Client: My target is a plasmid stabilization system protein from Terriglobus roseus: MAFPIELTRRAERDLAHIAKFVEVQLHQAASDWFVGLTDTILSLRHLPKRGSLVAGKSGRRQLFYGSKPHVYKVIYVVNDTAGKVTILQVRHGARRPIR

The starting minibinder is: RRRRRRRRLRNRRELNGKGKRAIKQMKQLIRATRAIRSSGSSSSESARELDRLEREYGDDEEESEEEALRDFAEFLEALIREYDEELA

Structure prediction before any mutation:
Amino acid sequence: MAFPIELTRRAERDLAHIAKFVEVQLHQAASDWFVGLTDTILSLRHLPKRGSLVAGKSGRRQLFYGSKPHVYKVIYVVNDTAGKVTILQVRHGARRPIR
Amino acid sequence: RRRRRRRRLRNRRELNGKGKRAIKQMKQLIRATRAIRSSGSSSSESARELDRLEREYGDDEEESEEEALRDFAEFLEALIREYDEELA
């Protein structure tokens, strides 16, 4: 069963800018990276609750994409009743090592 | 002339097939969401939910859209440089 994916205005702009930058670069690394990001986002159509809940943020979830130092976060919510996923933002992950 | 004289072929003129498909899929997502917002302004539960989510979670980030754009540009440049140097 697939959950349709919707975007807030911020997420829409984030993704449009990312896609535009990748498209004009015409570079294999950018292309390969974007394929992975797209796959990560579209994977939320199935098993969308696998992303970690963000502490203190009601219903907000995140998935990480990439590896240090190039980690990005996909921040989203799941509406079970409507059967949808809404992407809130896509942004660079925190760079500082945790501790 | 160029910052590096290497025989790098960063200009494969167009995205590979997977890259083209990913771009198309992302553009389809963007268009689909825009259609929800503009379809009579109120097919109404979806549009209201999007507005609510934008209000509730939008104030959550300190990072402005401008900073995020700058961060991505820097990241992409680094990604490309790192890739080119490892292949060389």

What does the site look like?

Consultant: Binder helix 1 covers the target's hydrophobic L7, L15 and F34, with salt bridges to target E12 and E23. Helix 2 runs from target V77 and T86, past basic R9, R10 and R13, to aromatic F21, W33 and Y72. Every structure and outcome here is a computational prediction, not a lab result.

Client: Call the best binder so far the template. Step 1, true or false: I to L at position 23, A to R at 35 and E to Q at 63 strengthen binding.

Consultant: False; predicted binding is essentially unchanged, so the template stays. Binder L23 keeps isoleucine's partners, R35 finds no steady contact, and Q63 rests against target R91 without the former salt bridge.

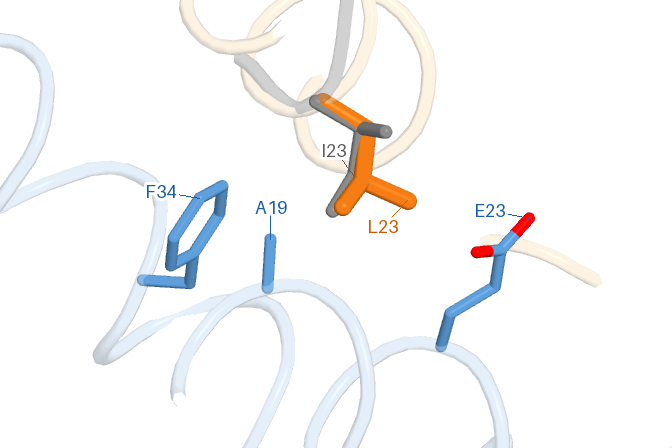
I to L at position 23 beside target A19, E23 and F34, with the old side chain gray, the new orange and target residues blue. Throughout, dashed lines are the polar contacts of just the one model drawn; a bond that most other predictions lack is treated as absent in the text.

Client: In step 2, do K to L at position 27, T to L at 33 and L to I at 53 improve complementarity?

Consultant: No, predicted binding worsens sharply. Position 27 loses its salt bridge to target E23, 33 its hydrogen bond to the target's L7 backbone, and 53 its contact with target V77. Any of these could matter.

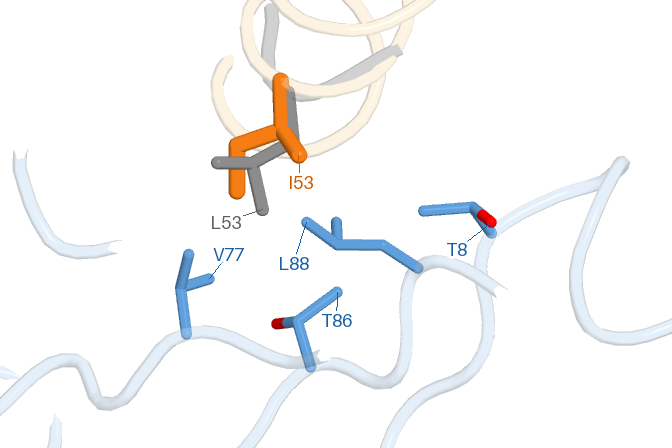
L to I at position 53, near target V77, T86 and L88.

Client: Tell me if step 3 compromises binding: I to Y at position 23, L to N at 69, F to N at 75 and D to Q at 84.

Consultant: Yes, predicted binding is severely compromised. The binder cannot be placed reliably, so there are no new contacts to interpret. Replacing two hydrophobic residues that lay against target rings with asparagine may contribute.

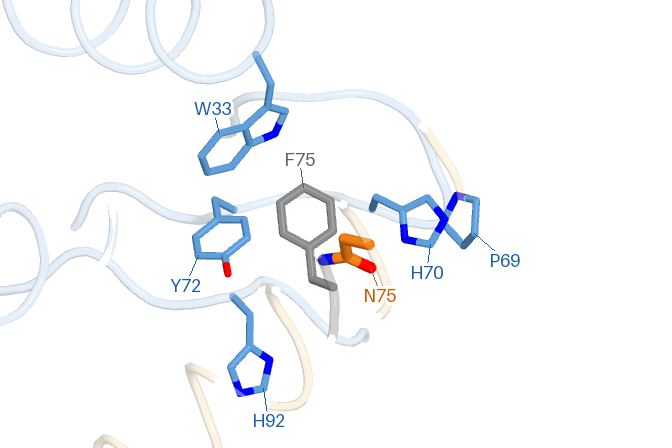
F to N at position 75, near target W33, H70 and Y72.

Client: Classify step 4's effect on binding as increased, decreased or unchanged: T to W at position 33, R to E at 37 and L to M at 50.

Consultant: Decreased, in the prediction. Binder E37 pairs with target R9 and M50 adds packing, but both hydrogen bonds to the target's L7 backbone disappear, as does a salt bridge to target E12. Those losses may outweigh the gains.

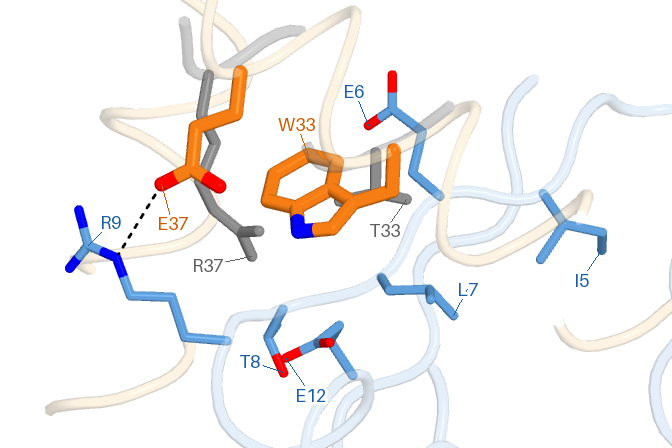
T to W at position 33 and R to E at 37, near target L7, R9 and E12.

Client: Step 5, true or false: R to A at position 37, L to V at 53, Y to L at 83 and D to E at 84 strengthen binding.

Consultant: False; predicted binding gets much weaker, with no dependable arrangement of the complex. Alanine cannot reproduce binder R37's polar contacts with target L7 and E12, though the other edits may share the blame.

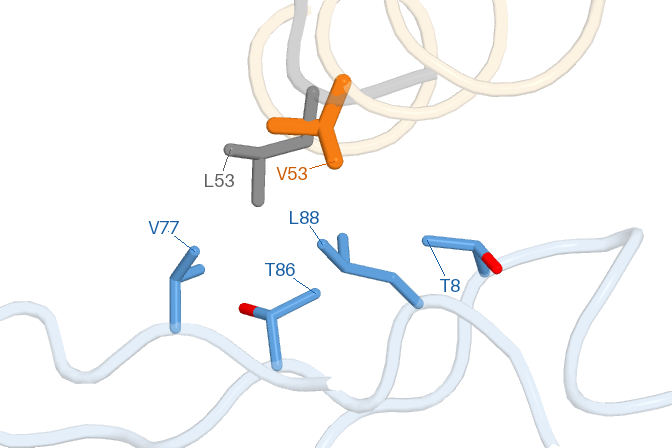
L to V at position 53, near target V77, T86 and L88.

Client: Does step 6 improve the fit, with E to T at position 14, E to Q at 61, E to M at 65 and F to E at 72?

Consultant: No, modelled binding worsens. Salt bridges to target R10 and R13 vanish, and position 72 keeps target I18 but loses F21, W33 and Y72. A charge probably suits that hydrophobic patch poorly.

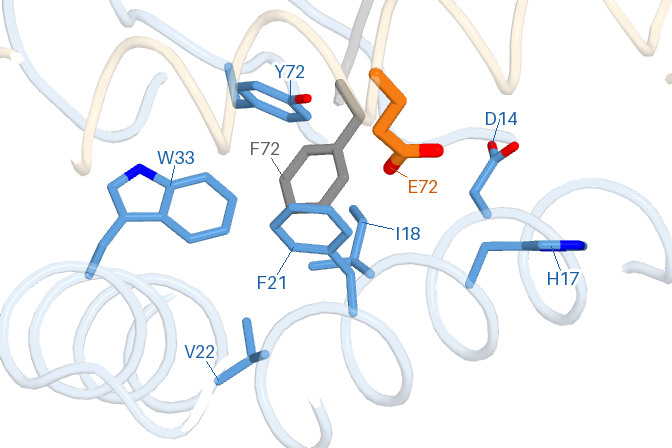
F to E at position 72, near target I18, F21, W33 and Y72.

Client: Tell me if step 7 compromises binding: I to V at position 23, and F to T at both 72 and 75.

Consultant: No, predicted binding is about the same, and the template stays. Both threonines give up target W33, but binder T72 hydrogen-bonds to target Y72 and binder L76 now reaches W33, perhaps compensating.

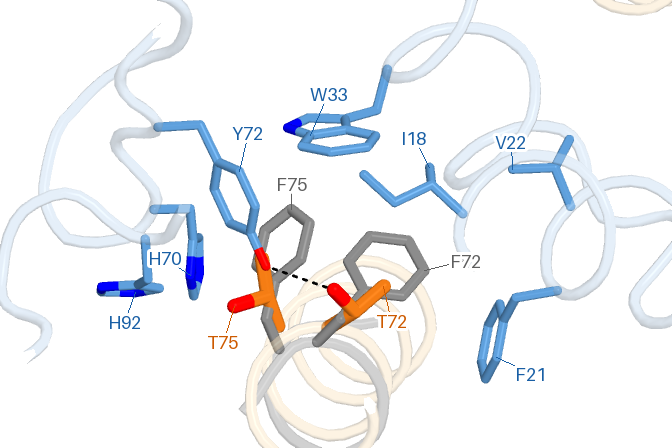
F to T at positions 72 and 75, near target I18, W33, H70 and Y72.

Client: Classify step 8: R to A at position 13, I to V at 30 and E to D at 65.

Consultant: Predicted binding decreases. Binder A13 has no steady contact, and V30 trades target A16 for L7. Binder D65 keeps the salt bridge to target R13 but stops packing against it, so shorter reach may be the cost.

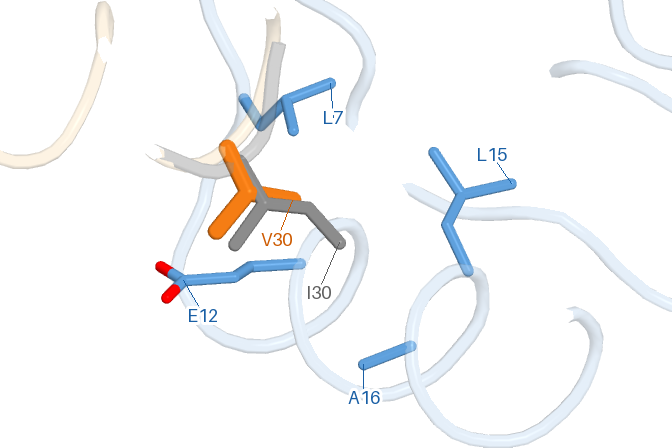
I to V at position 30, near target L7, E12 and A16.

Client: Step 9, true or false: E to G at position 14, L to Y at 50 and E to K at 65 strengthen binding.

Consultant: False; binding is expected to weaken. Binder Y50 gains a hydrogen bond to target E6, but salt bridges to target R10 and R13 go. Lysine plausibly sits badly beside those arginines.

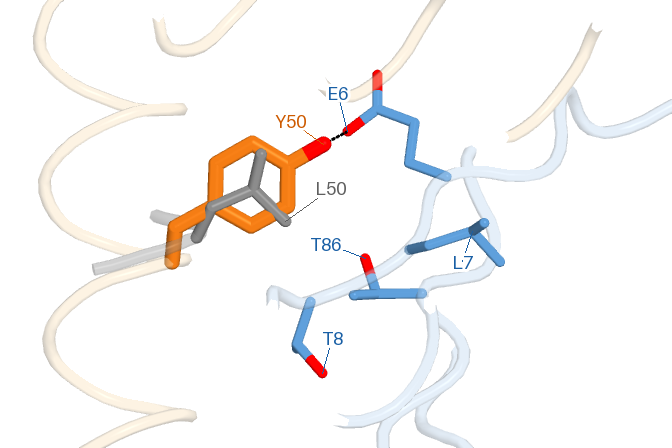
L to Y at position 50, near target E6 and T86.

Client: In step 10, do E to D at position 54, Y to V at 57 and F to T at 75 improve complementarity?

Consultant: Yes, predicted binding improves, and all three edits enter the template. Binder D54 retains its bonds to target R9, while V57 swaps target R60 and V77 for R10. Binder T75 keeps phenylalanine's neighbors and adds a hydrogen bond to target Y72. That hydroxyl may help, but its effect isn't isolated.

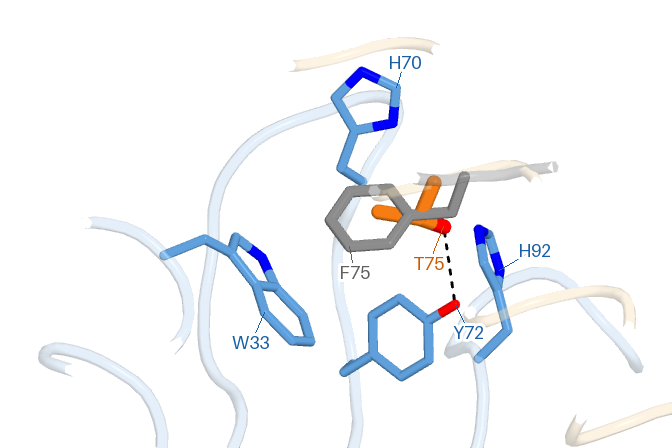
F to T at position 75, near target W33, H70 and Y72.

Client: Tell me if step 11 compromises binding: V to Y at position 57, T to L at 75 and L to M at 76.

Consultant: Yes, computed binding suffers. Binder Y57 regains target R60, and M76 keeps leucine's partners. Binder L75 still packs but loses the hydrogen bond to target Y72, again suggesting that the hydroxyl is useful.

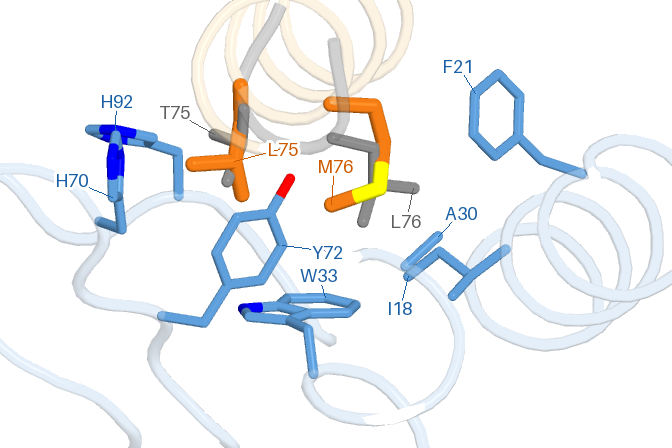
T to L at position 75 and L to M at 76, near target F21, W33 and Y72.

Client: Classify step 12: I to V at position 23, M to L at 26 and L to D at 76.

Consultant: Greatly decreased, by prediction. Binder V23 loses target A19 and V22, and binder L26 loses target T38. Position 76 leaves target F21, A30 and W33 for Q25, probably because burying aspartate there is costly.

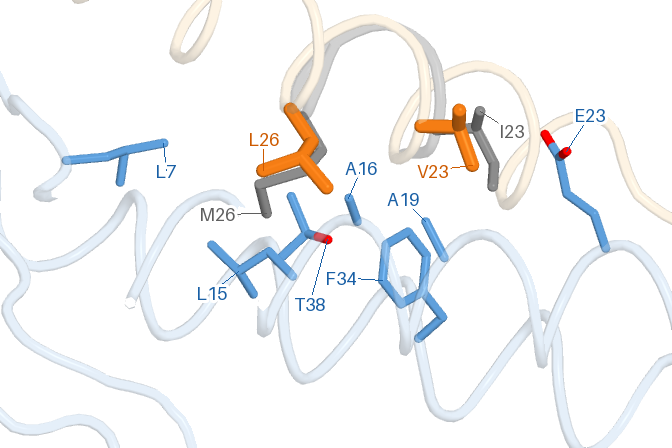
I to V at position 23 and M to L at 26, near target L15, A19, F34 and T38.

Client: Step 13, true or false: R to F at position 34, A to S at 68, F to E at 72 and A to N at 73 strengthen binding.

Consultant: False; modelled binding is far weaker despite new hydrogen bonds to target R10 and H17. Binder F34 cannot keep the salt bridge to target E12, and binder E72 loses target D14 and V90 while bringing charge against I18.

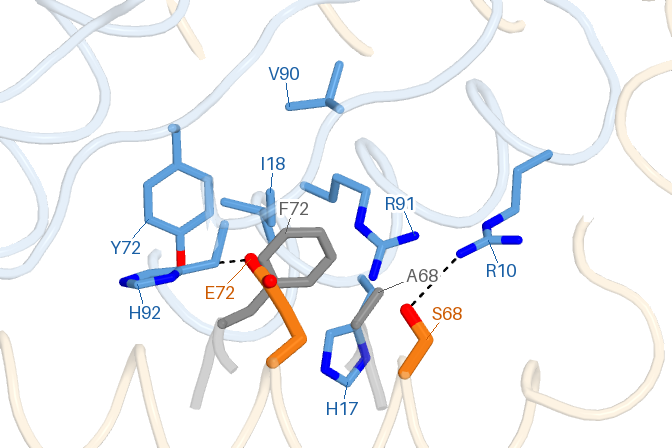
F to E at position 72 and A to S at 68, near target R10, I18 and Y72.

Client: Does step 14 improve the fit, with R to V at position 13, R to Y at 34, E to M at 61 and F to A at 72?

Consultant: No, predicted binding worsens. Position 34 again loses its salt bridge to target E12. Binder A72 keeps a backbone hydrogen bond to target Y72 but none of the ring's packing.

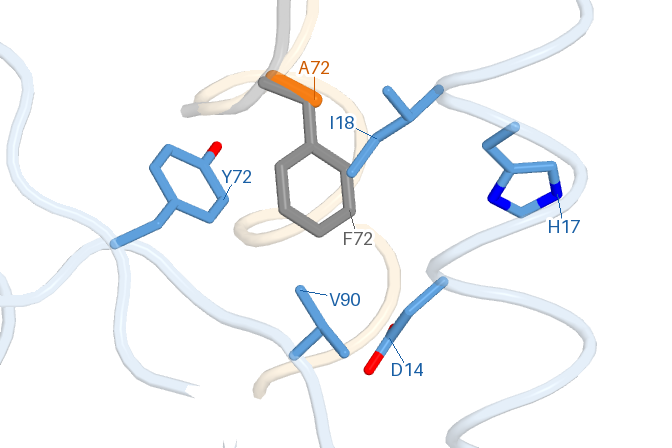
F to A at position 72, near target D14, I18, Y72 and V90.

Client: Tell me if step 15 compromises binding: M to I at position 26, L to H at 69, A to D at 73 and A to E at 78.

Consultant: It doesn't; predicted binding strengthens, and all four edits join the template. Binder I26 keeps methionine's partners, while H69, D73 and E78 add hydrogen bonds to target D14, H17 and H70 respectively. Adding polar contacts around a retained hydrophobic core may explain the gain.

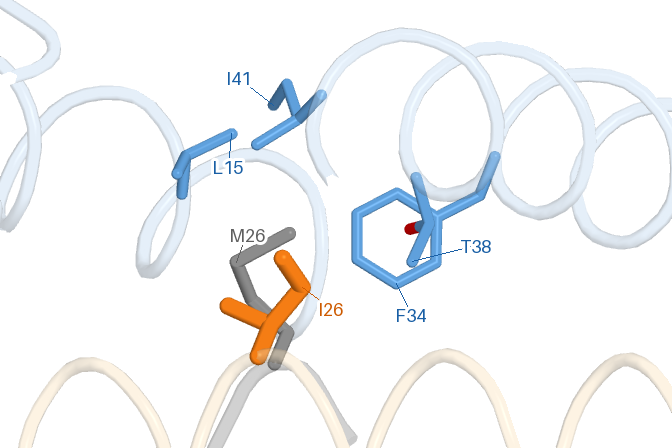
M to I at position 26, near target L15, F34 and T38.

Client: Classify step 16: R to Q at position 13, A to L at 22, R to F at 34 and I to L at 80.

Consultant: Predicted binding falls steeply. Position 22 leaves target F34, V35 and T38 for S31, suggesting leucine is too bulky. Position 34 loses target E12 and position 13 loses target L26, whereas binder L80 keeps its neighbors and adds target A30.

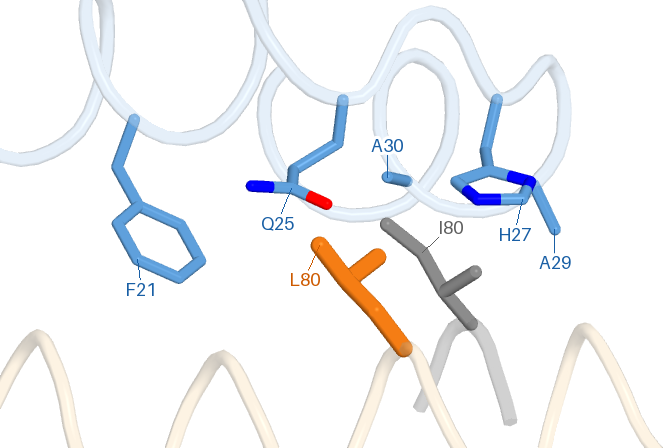
I to L at position 80, near target F21, Q25, H27 and A30.

Client: Which design comes out best?

Consultant: The template carrying steps 10 and 15, predicted to bind far better than the start: RRRRRRRRLRNRRELNGKGKRAIKQIKQLIRATRAIRSSGSSSSESARELDRLDREVGDDEEESEEEAHRDFDETLEELIREYDEELA

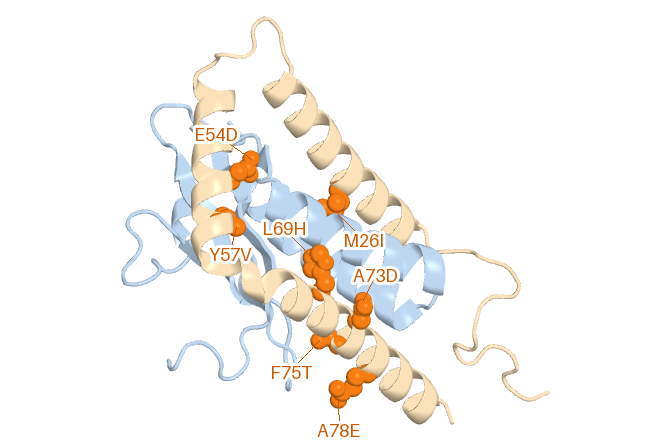
The final complex, with the target pale blue, the binder pale orange and side chains that differ from the start as orange spheres.

Client: What does this target want from a binder?

Consultant: The edits came in groups, so individual preferences are inferences. On binder helix 1, the predictions favor small A22, hydrophobic residues at 23, 26 and 30, T33 and R37 bonding to the target backbone, and positive K27 and R34 facing target glutamates.

On helix 2, they favor hydrophobic L53, V57, F72 and L76, acids at 54 and 65 facing target arginines, and hydrogen-bonding side chains at 69, 73, 75 and 78.

They disfavor bulk at 22, aromatics at 34, acids at 72 or 76, and giving up hydrogen bonds to the target's L7 backbone for extra packing.